An asparagine on a strand of the target, a DUF4286 domain-containing protein, sits at the heart of this site, offering hydrogen bonds through both backbone and side chain. The binder is a nanobody. Every structure and outcome here comes from computation, and none has been measured.

Target sequence: MLLYNVTFGVDKQIEQEWLLWMRENYIPAMMNTGTFISYKMYKVLTHEEEASVSYSVQCFAPSIEHVLQYLNEFAPKLVEAHRIRFKDQHVAFNTLLEEV

Starting nanobody: QVQLQESGGGLVQAGGSLRLSCAASGRTVSDFIMGWYRQAPGKEREFVATILFNGTTYYADSVKGRFTISRDNAKNTVYLQMNSLKPEDTAVYYCAALDFAGRFSADSRGFNKFYWGQGTQVTVSS

A model of the two together, with the target as the first chain:
């Protein structure tokens, strides 16, 4: 089981709009790729910036092959859609983790 | 930008061995998650093996125990040692470099980009 994590930093002013879009568009599209078994989404409580918030989106995959397929075949389109929708500067960080 | 060139393909009898090489230029192989993929005629490209930054390796079930991926940072080269070859291993083998940059944003075109070699043919005769 692998965890593909993306931490998004977004402006507070758009937080509710962003959460709604993620819930209704981004997450369903990501899950419909068939590369992840499940996901969890968390608000980052130790975020240090006052003007922004951070969220961890944790995507669970059966194998490295599934994550690599996602990154190669599907992620560019989903990332581009997110970028177009929220054109303002935002930051995302991704990490790949193995359960120990 | 990285350029990848595979070599070492050829014709081999079933049960035989081959070692594929993937020479990188422009950037070091240690900057990427390196991997091998293969494509048989009429089939989609499939995962074979990958080596992570820390040296951890993963293999497709169909090759596990027979194939070994390795990395030589001094030669800027990644290898695929293929043992106990079967006719089903016949394919064009591709080297891939995944630039797992960590950060991506609206103003970045560098989202987790894959770079591909041109492929080397492996044919396993029975």
């Amino acid at each position: 089981m692998l965890l593909y994590n993306v931490t998004f930093g977004v402006d507070k002013q758009i937080e509710q709009e962003w959460l709604l879009w993620m819930r209704e568009n981004y997450i369903p599209a990501m899950m419909n790729t068939g590369t992840f078994i499940s996901y969890k989404m968390y608000k980052v409580l130790t975020h240090e910036e006052e003007a922004s918030v951070s969220y961890s989106v944790q995507c669970f995959a059966p194998s490295i092959e599934h994550v690599l397929q996602y990154l190669n075949e599907f992620a560019p389109k989903l990332v581009e859609a997110h970028r177009i929708r929220f054109k303002d500067q935002h930051v995302a960080f991704n990490t790949l983790l193995e359960e120990v | 930008q990285v350029q990848l060139q595979e070599s070492g393909g050829g014709l081999v009898q079933a049960g035989g061995s081959l070692r594929l090489s993937c020479a990188a230029s422009g950037r070091t192989v240690s900057d990427f998650i390196m991997g091998w993929y293969r494509q048989a005629p009429g089939k989609e490209r499939e995962f074979v093996a990958t080596i992570l930054f820390n040296g951890t390796t993963y293999y497709a079930d169909s090759v596990k125990g027979r194939f070994t991926i390795s990395r030589d940072n001094a030669k800027n080269t990644v290898y695929l040692q293929m043992n106990s070859l079967k006719p089903e291993d016949t394919a064009v083998y591709y080297c891939a470099a995944l630039d797992f940059a960590g950060r991506f944003s609206a103003d970045s075109r560098g989202f987790n980009k894959f770079y591909w070699g041109q492929g080397t043919q492996v044919t396993v005769s029975s």

Numbering runs sequentially along each chain, not by an antibody scheme. The asparagine is target N94. At the start, the binder's CDR3 loop pairs with that strand through the backbones of G102 and F104, while F100 rests against it. The binder's framework residue F47 and its CDR2 loop meet the target helix carrying I64 and L68.

## Variant 1

Problem: True or false: L to F at position 52, A to V at 101 and F to Y at 104 would boost predicted affinity.

Solution: True, predicted affinity rises, and all three changes carry forward. In CDR2, F52 reaches target I64 and L96, a hydrophobic patch that plausibly suits the larger ring; leucine had no steady contact. In CDR3, V101 gains a backbone hydrogen bond to target N94, while Y104 keeps phenylalanine's contacts. No single change can take the credit.

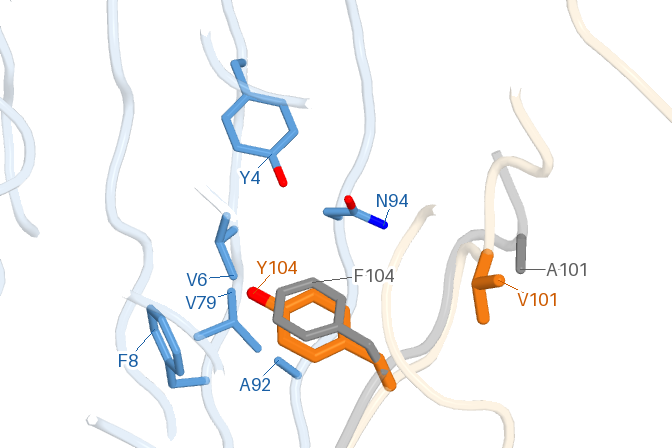
F to Y at 104 and A to V at 101 near target A92 and N94, with old side chains gray, new ones orange and target residues blue. Here and below, any dashes link polar atoms that lie close in one sampled model; only those that persist from model to model count as bonds in the text.

## Variant 2

Problem: With A to S at position 106, S to D at 108 and F to P at 111, is binding predicted to be tighter than the running best's?

Solution: Yes, modelled binding tightens, making this the running best. Where alanine only grazed the target, S106 lies against target K87 and H90 and hydrogen-bonds to the D88 backbone, suggesting that a hydroxyl suits this polar loop. Binder D108 now brushes target R83. P111 keeps target V79 but gives up A75 and P76.

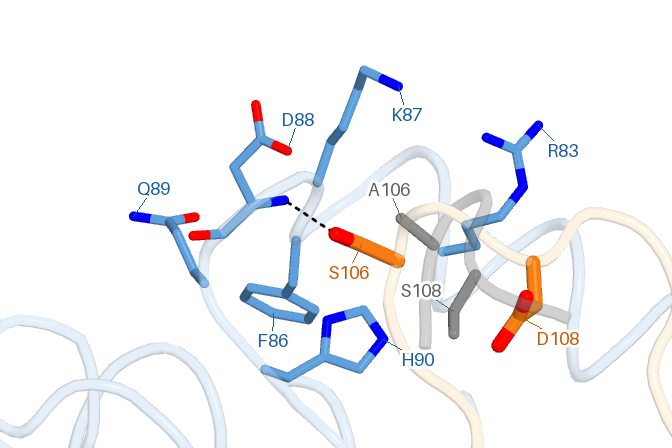
A to S at 106 and S to D at 108, near target R83, D88 and H90.

## Variant 3

Problem: Following F to V at position 100, Y to W at 104 and S to Q at 106, how does predicted binding compare with the running best?

Solution: It is predicted to be far worse. Binder F100 touched target Y4, L71, N94 and T95, whereas valine only skims N94. W104 reaches target F8 but loses the backbone pairing with A92, and Q106 loses the bond to target D88. Both may be too bulky.

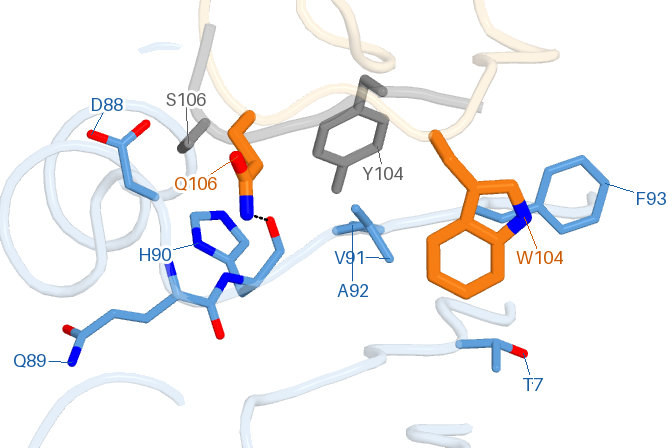
Y to W at 104 and S to Q at 106, near target D88, V91 and A92.

## Variant 4

Problem: True or false: R to G at position 103 and S to P at 106 would raise computed affinity.

Solution: False; computed affinity falls. Glycine has no side chain to replace arginine's packing against target V91 and F93. Proline touches target D88, H90 and V91 but, lacking a hydrogen-bond donor, gives up serine's bond to D88.

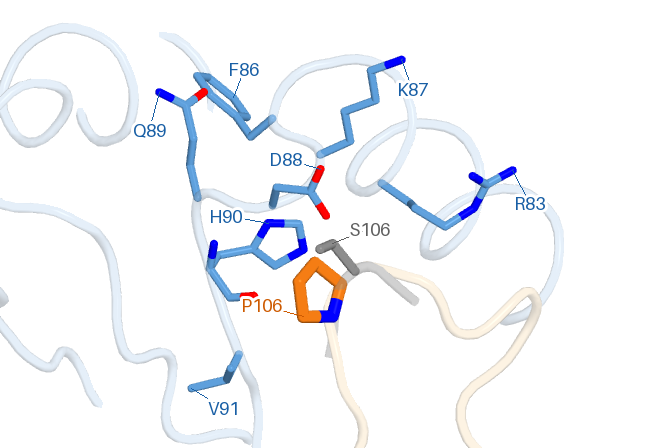
S to P at 106, near target D88, H90 and V91.

## Variant 5

Problem: Is the variant with Y to W at position 58 and F to W at 114 expected to bind more tightly than the running best?

Solution: No; expected binding is weaker. In CDR2, W58 still touches target I64 and E98 but loses tyrosine's hydrogen bond to E98, a possible cause. In CDR3, W114 adds target L68 to L71 and N72, so extra contact does not guarantee improvement.

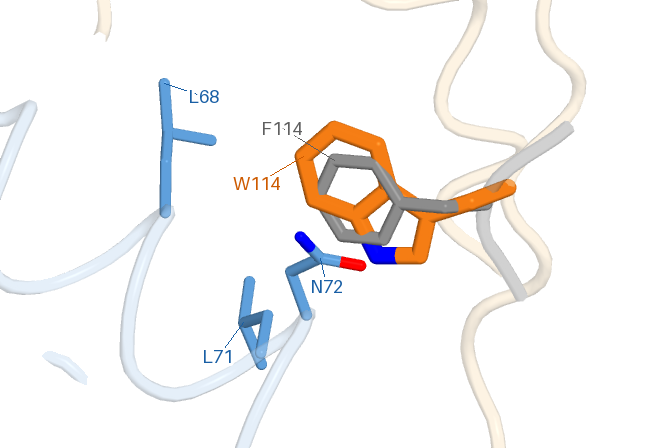
F to W at 114, near target L68, L71 and N72.

## Variant 6

Problem: After Y to F at position 58, F to Y at 100 and R to H at 109, how does modelled binding compare?

Solution: Modelled binding is much worse. F58 lacks the hydroxyl for bonding to target E98. Y100 hydrogen-bonds to target N94 and L96 but stops packing against Y4 and T95, and binder N112 loses its own bond to N94. H109 leaves target R83.

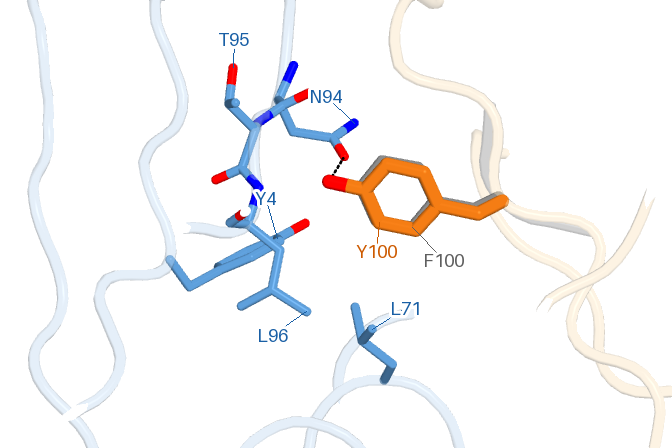
F to Y at 100, near target Y4, N94 and L96.

## Variant 7

Problem: True or false: L to W at position 98, R to M at 103 and F to T at 114 would improve predicted affinity.

Solution: False; predicted affinity drops. Binder W98, replacing a leucine with little contact, hydrogen-bonds to target N72, as does T114. However, T114 loses target L71 and M103 loses target V91. The new polar contacts apparently do not repay the losses.

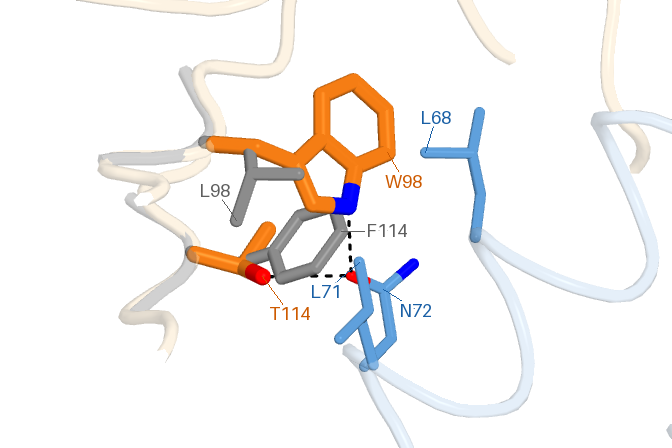
F to T at 114 and L to W at 98, near target L71 and N72.

## Variant 8

Problem: Do F to D at position 100, R to K at 103 and Y to I at 104 tighten computed binding?

Solution: No; computed binding is far weaker. D100 bonds to target N94 through its backbone but loses the ring's packing, and its charge probably suits that largely nonpolar surface poorly. K103 loses target V91. The backbone pairing with target A92 passes from binder position 104 to S105, suggesting a slipped loop.

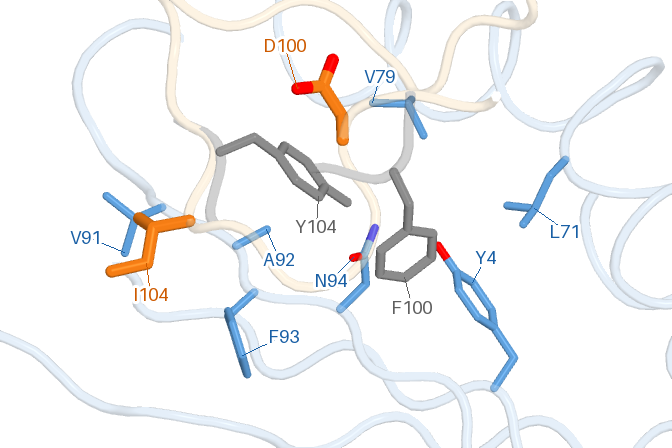
Y to I at 104 and F to D at 100, near target L71, A92 and F93.

## Variant 9

Problem: Following F to L at position 52, G to P at 102 and Y to F at 104, how does the binder compare with the running best?

Solution: It is predicted to bind worse. L52 lets go of target I64 and L96, while P102 and F104 preserve the backbone pairing with target N94 and A92. The lost CDR2 packing is a plausible cause, though not an isolated one.

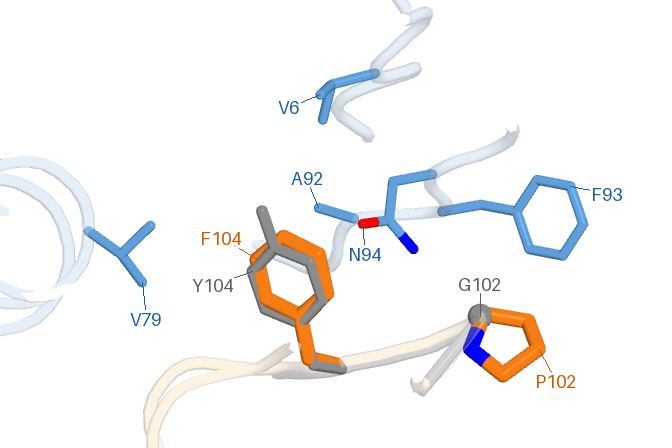
Y to F at 104 and G to P at 102, near target A92, F93 and N94.

## Variant 10

Problem: True or false: F to Y at position 100, R to W at 103 and D to N at 108 would boost modelled affinity.

Solution: False; modelled affinity goes down. Y100 again gains hydrogen bonds to the target strand and loses target Y4. W103 trades target V91 for A92. The N108 backbone bonds to target R83, while binder R109 loses contact there.

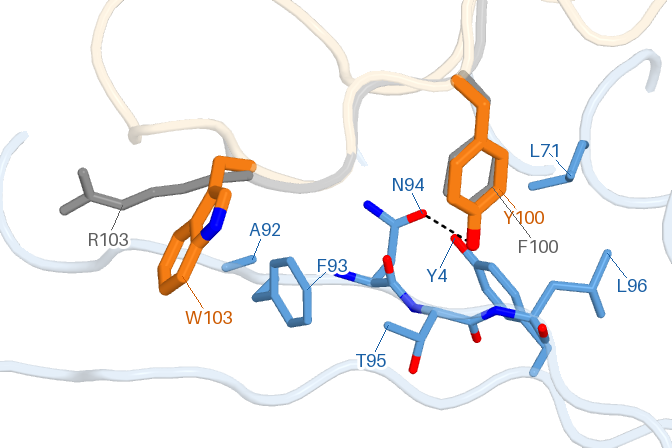
F to Y at 100 and R to W at 103, near target Y4, F93 and N94.

## Variant 11

Problem: With F to H at position 100 and P to S at 111, is tighter binding expected?

Solution: No; expected binding is much weaker. Histidine hydrogen-bonds to target N94, but its smaller, more polar ring does not reproduce phenylalanine's packing. Serine only grazes target V79, where proline supplied a nonpolar contact.

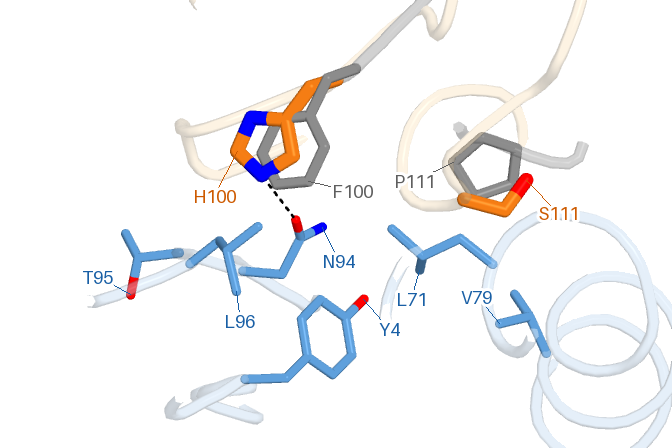
F to H at 100 and P to S at 111, near target V79 and N94.

## Variant 12

Problem: After Y to F at position 104 and S to A at 106, how does predicted binding compare?

Solution: Predicted binding is worse. Each change removes a hydroxyl. A106 loses target K87 and the bond to D88, whereas F104 keeps tyrosine's contacts and adds target V79. This points toward position 106 without excluding 104.

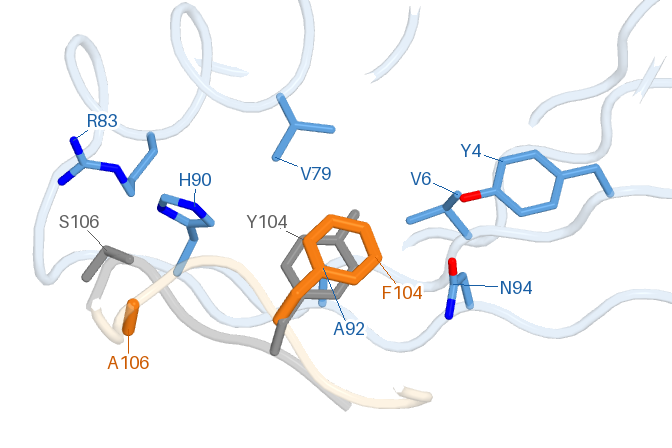
Y to F at 104 and S to A at 106, near target V79, H90 and A92.

## Variant 13

Problem: True or false: F to L at position 100, V to A at 101 and F to L at 114 would raise computed affinity.

Solution: False; computed affinity falls sharply. L100 loses target Y4 and T95, and L114 loses target L71. A101 keeps its bond to target N94, but binder G102 and N112 each lose a bond there. Hydrophobicity without the rings' size and shape seems insufficient.

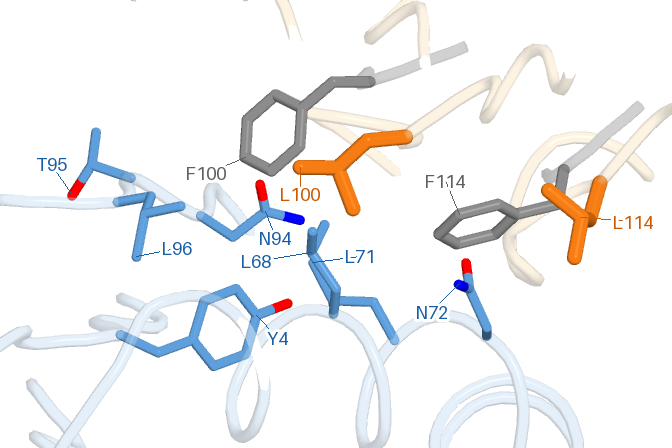
F to L at both 100 and 114, near target Y4, L71 and N72.

## Variant 14

Problem: Is the variant with Y to I at position 58 and Y to L at 104 predicted to bind more tightly?

Solution: No; predicted binding is far weaker. I58 keeps target I64 but loses both packing and hydrogen bonding with E98, and binder T50 leaves target L68. L104 retains the strand pairing and adds target V6, so the contacts only partly explain so large a drop.

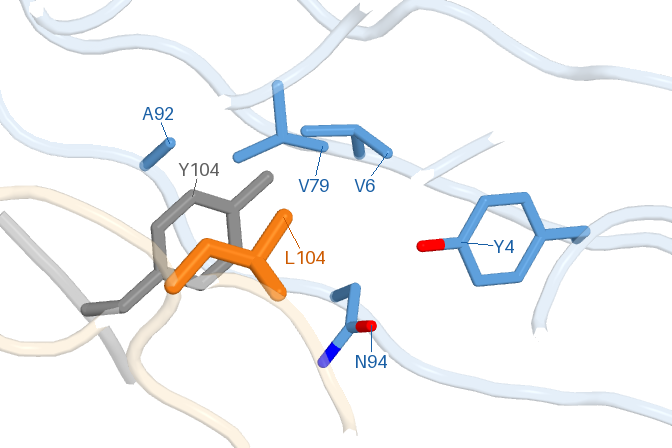
Y to L at 104, near target V6, A92 and N94.

## Variant 15

Problem: Following F to N at position 100, R to I at 103 and R to D at 109, how does modelled binding compare?

Solution: Modelled binding is far worse. Small, polar N100 hardly reaches target N94, probably leaving the ring's place unfilled. I103 keeps target F93 but loses V91, and D109 makes no lasting contact, although its charge is opposite to target R83's.

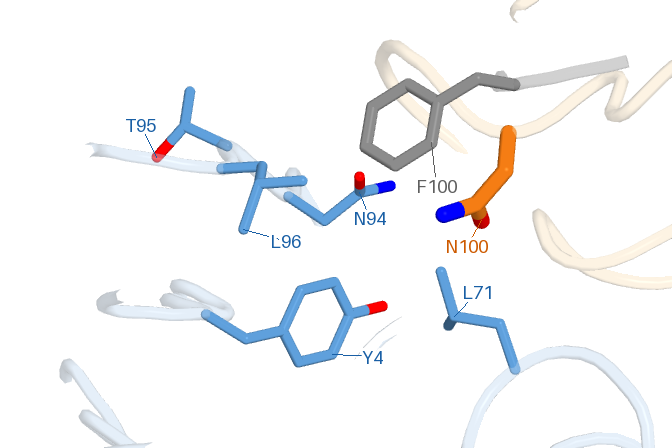
F to N at 100, near target Y4, L71 and N94.

## Variant 16

Problem: True or false: R to E at position 109 and G to R at 110 would improve predicted affinity.

Solution: True, predicted affinity rises, and this becomes the running best. Binder R109 held a positive charge beside target R83; glutamate keeps the contact and probably relieves the repulsion, perhaps reaching where the shorter aspartate could not. R110 only brushes target P76, where glycine had no steady contact, but may contribute.

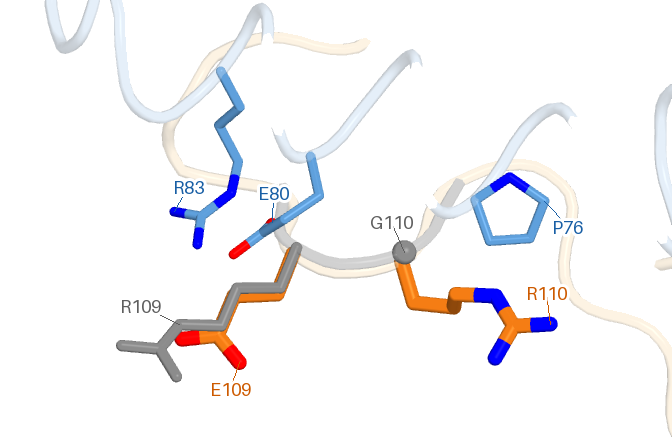
R to E at 109 and G to R at 110, near target P76 and R83.

## Variant 17

Problem: Do F to Q at position 100, G to S at 102 and S to Y at 106 give tighter computed binding than the running best?

Solution: No; computed binding is much weaker. Q100 exchanges packing against target L71 and N94 for a hydrogen bond. S102 keeps the backbone pairing but loses glycine's other bond to target N94. Y106 touches target D88 without serine's hydrogen bonds, perhaps because its hydroxyl extends too far.

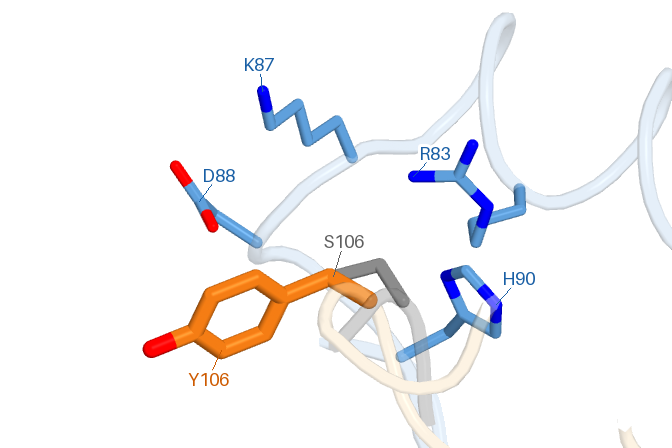
S to Y at 106, near target R83, K87 and D88.

## What the target wants

The best design overall is variant 16, which also carries the changes of variants 1 and 2. It is predicted to bind far better than the start, with a confidently modelled interface.

Final nanobody: QVQLQESGGGLVQAGGSLRLSCAASGRTVSDFIMGWYRQAPGKEREFVATIFFNGTTYYADSVKGRFTISRDNAKNTVYLQMNSLKPEDTAVYYCAALDFVGRYSSDDERPNKFYWGQGTQVTVSS

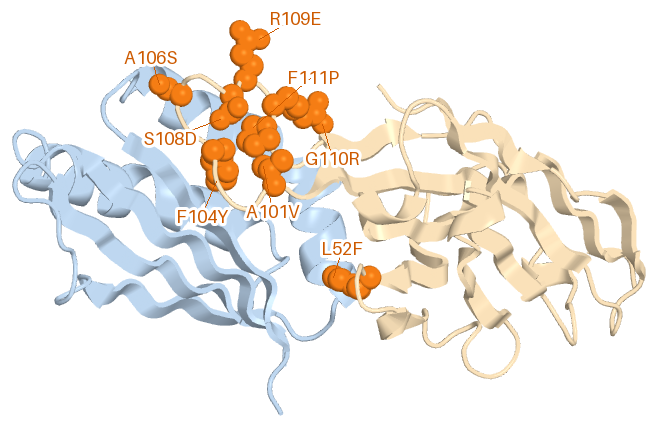
The final complex, with the target pale blue, the binder pale orange and side chains that differ from the start as orange spheres.

The predictions favor a CDR3 whose backbone pairs with target N94 and A92 through binder G102 and Y104, supported by bonds from V101 and N112 to N94. Because changes came in groups, individual preferences are inferences. The most consistent is phenylalanine at binder position 100, against target L71 and N94: every variant replacing it fares worse, even with new hydrogen bonds.

Around this core, the predictions favor binder F52 and F114 on hydrophobic patches, Y58 bonding to target E98, R103 lying across target V91 and F93, and P111 against target V79. At the polar edge, they favor a small hydroxyl at binder position 106 for target D88, and glutamate at 109, introduced with R110, beside target R83. They argue against shrinking the aromatic side chains, trading nonpolar packing for polar contacts, adding bulk at 106 and disturbing the strand pairing.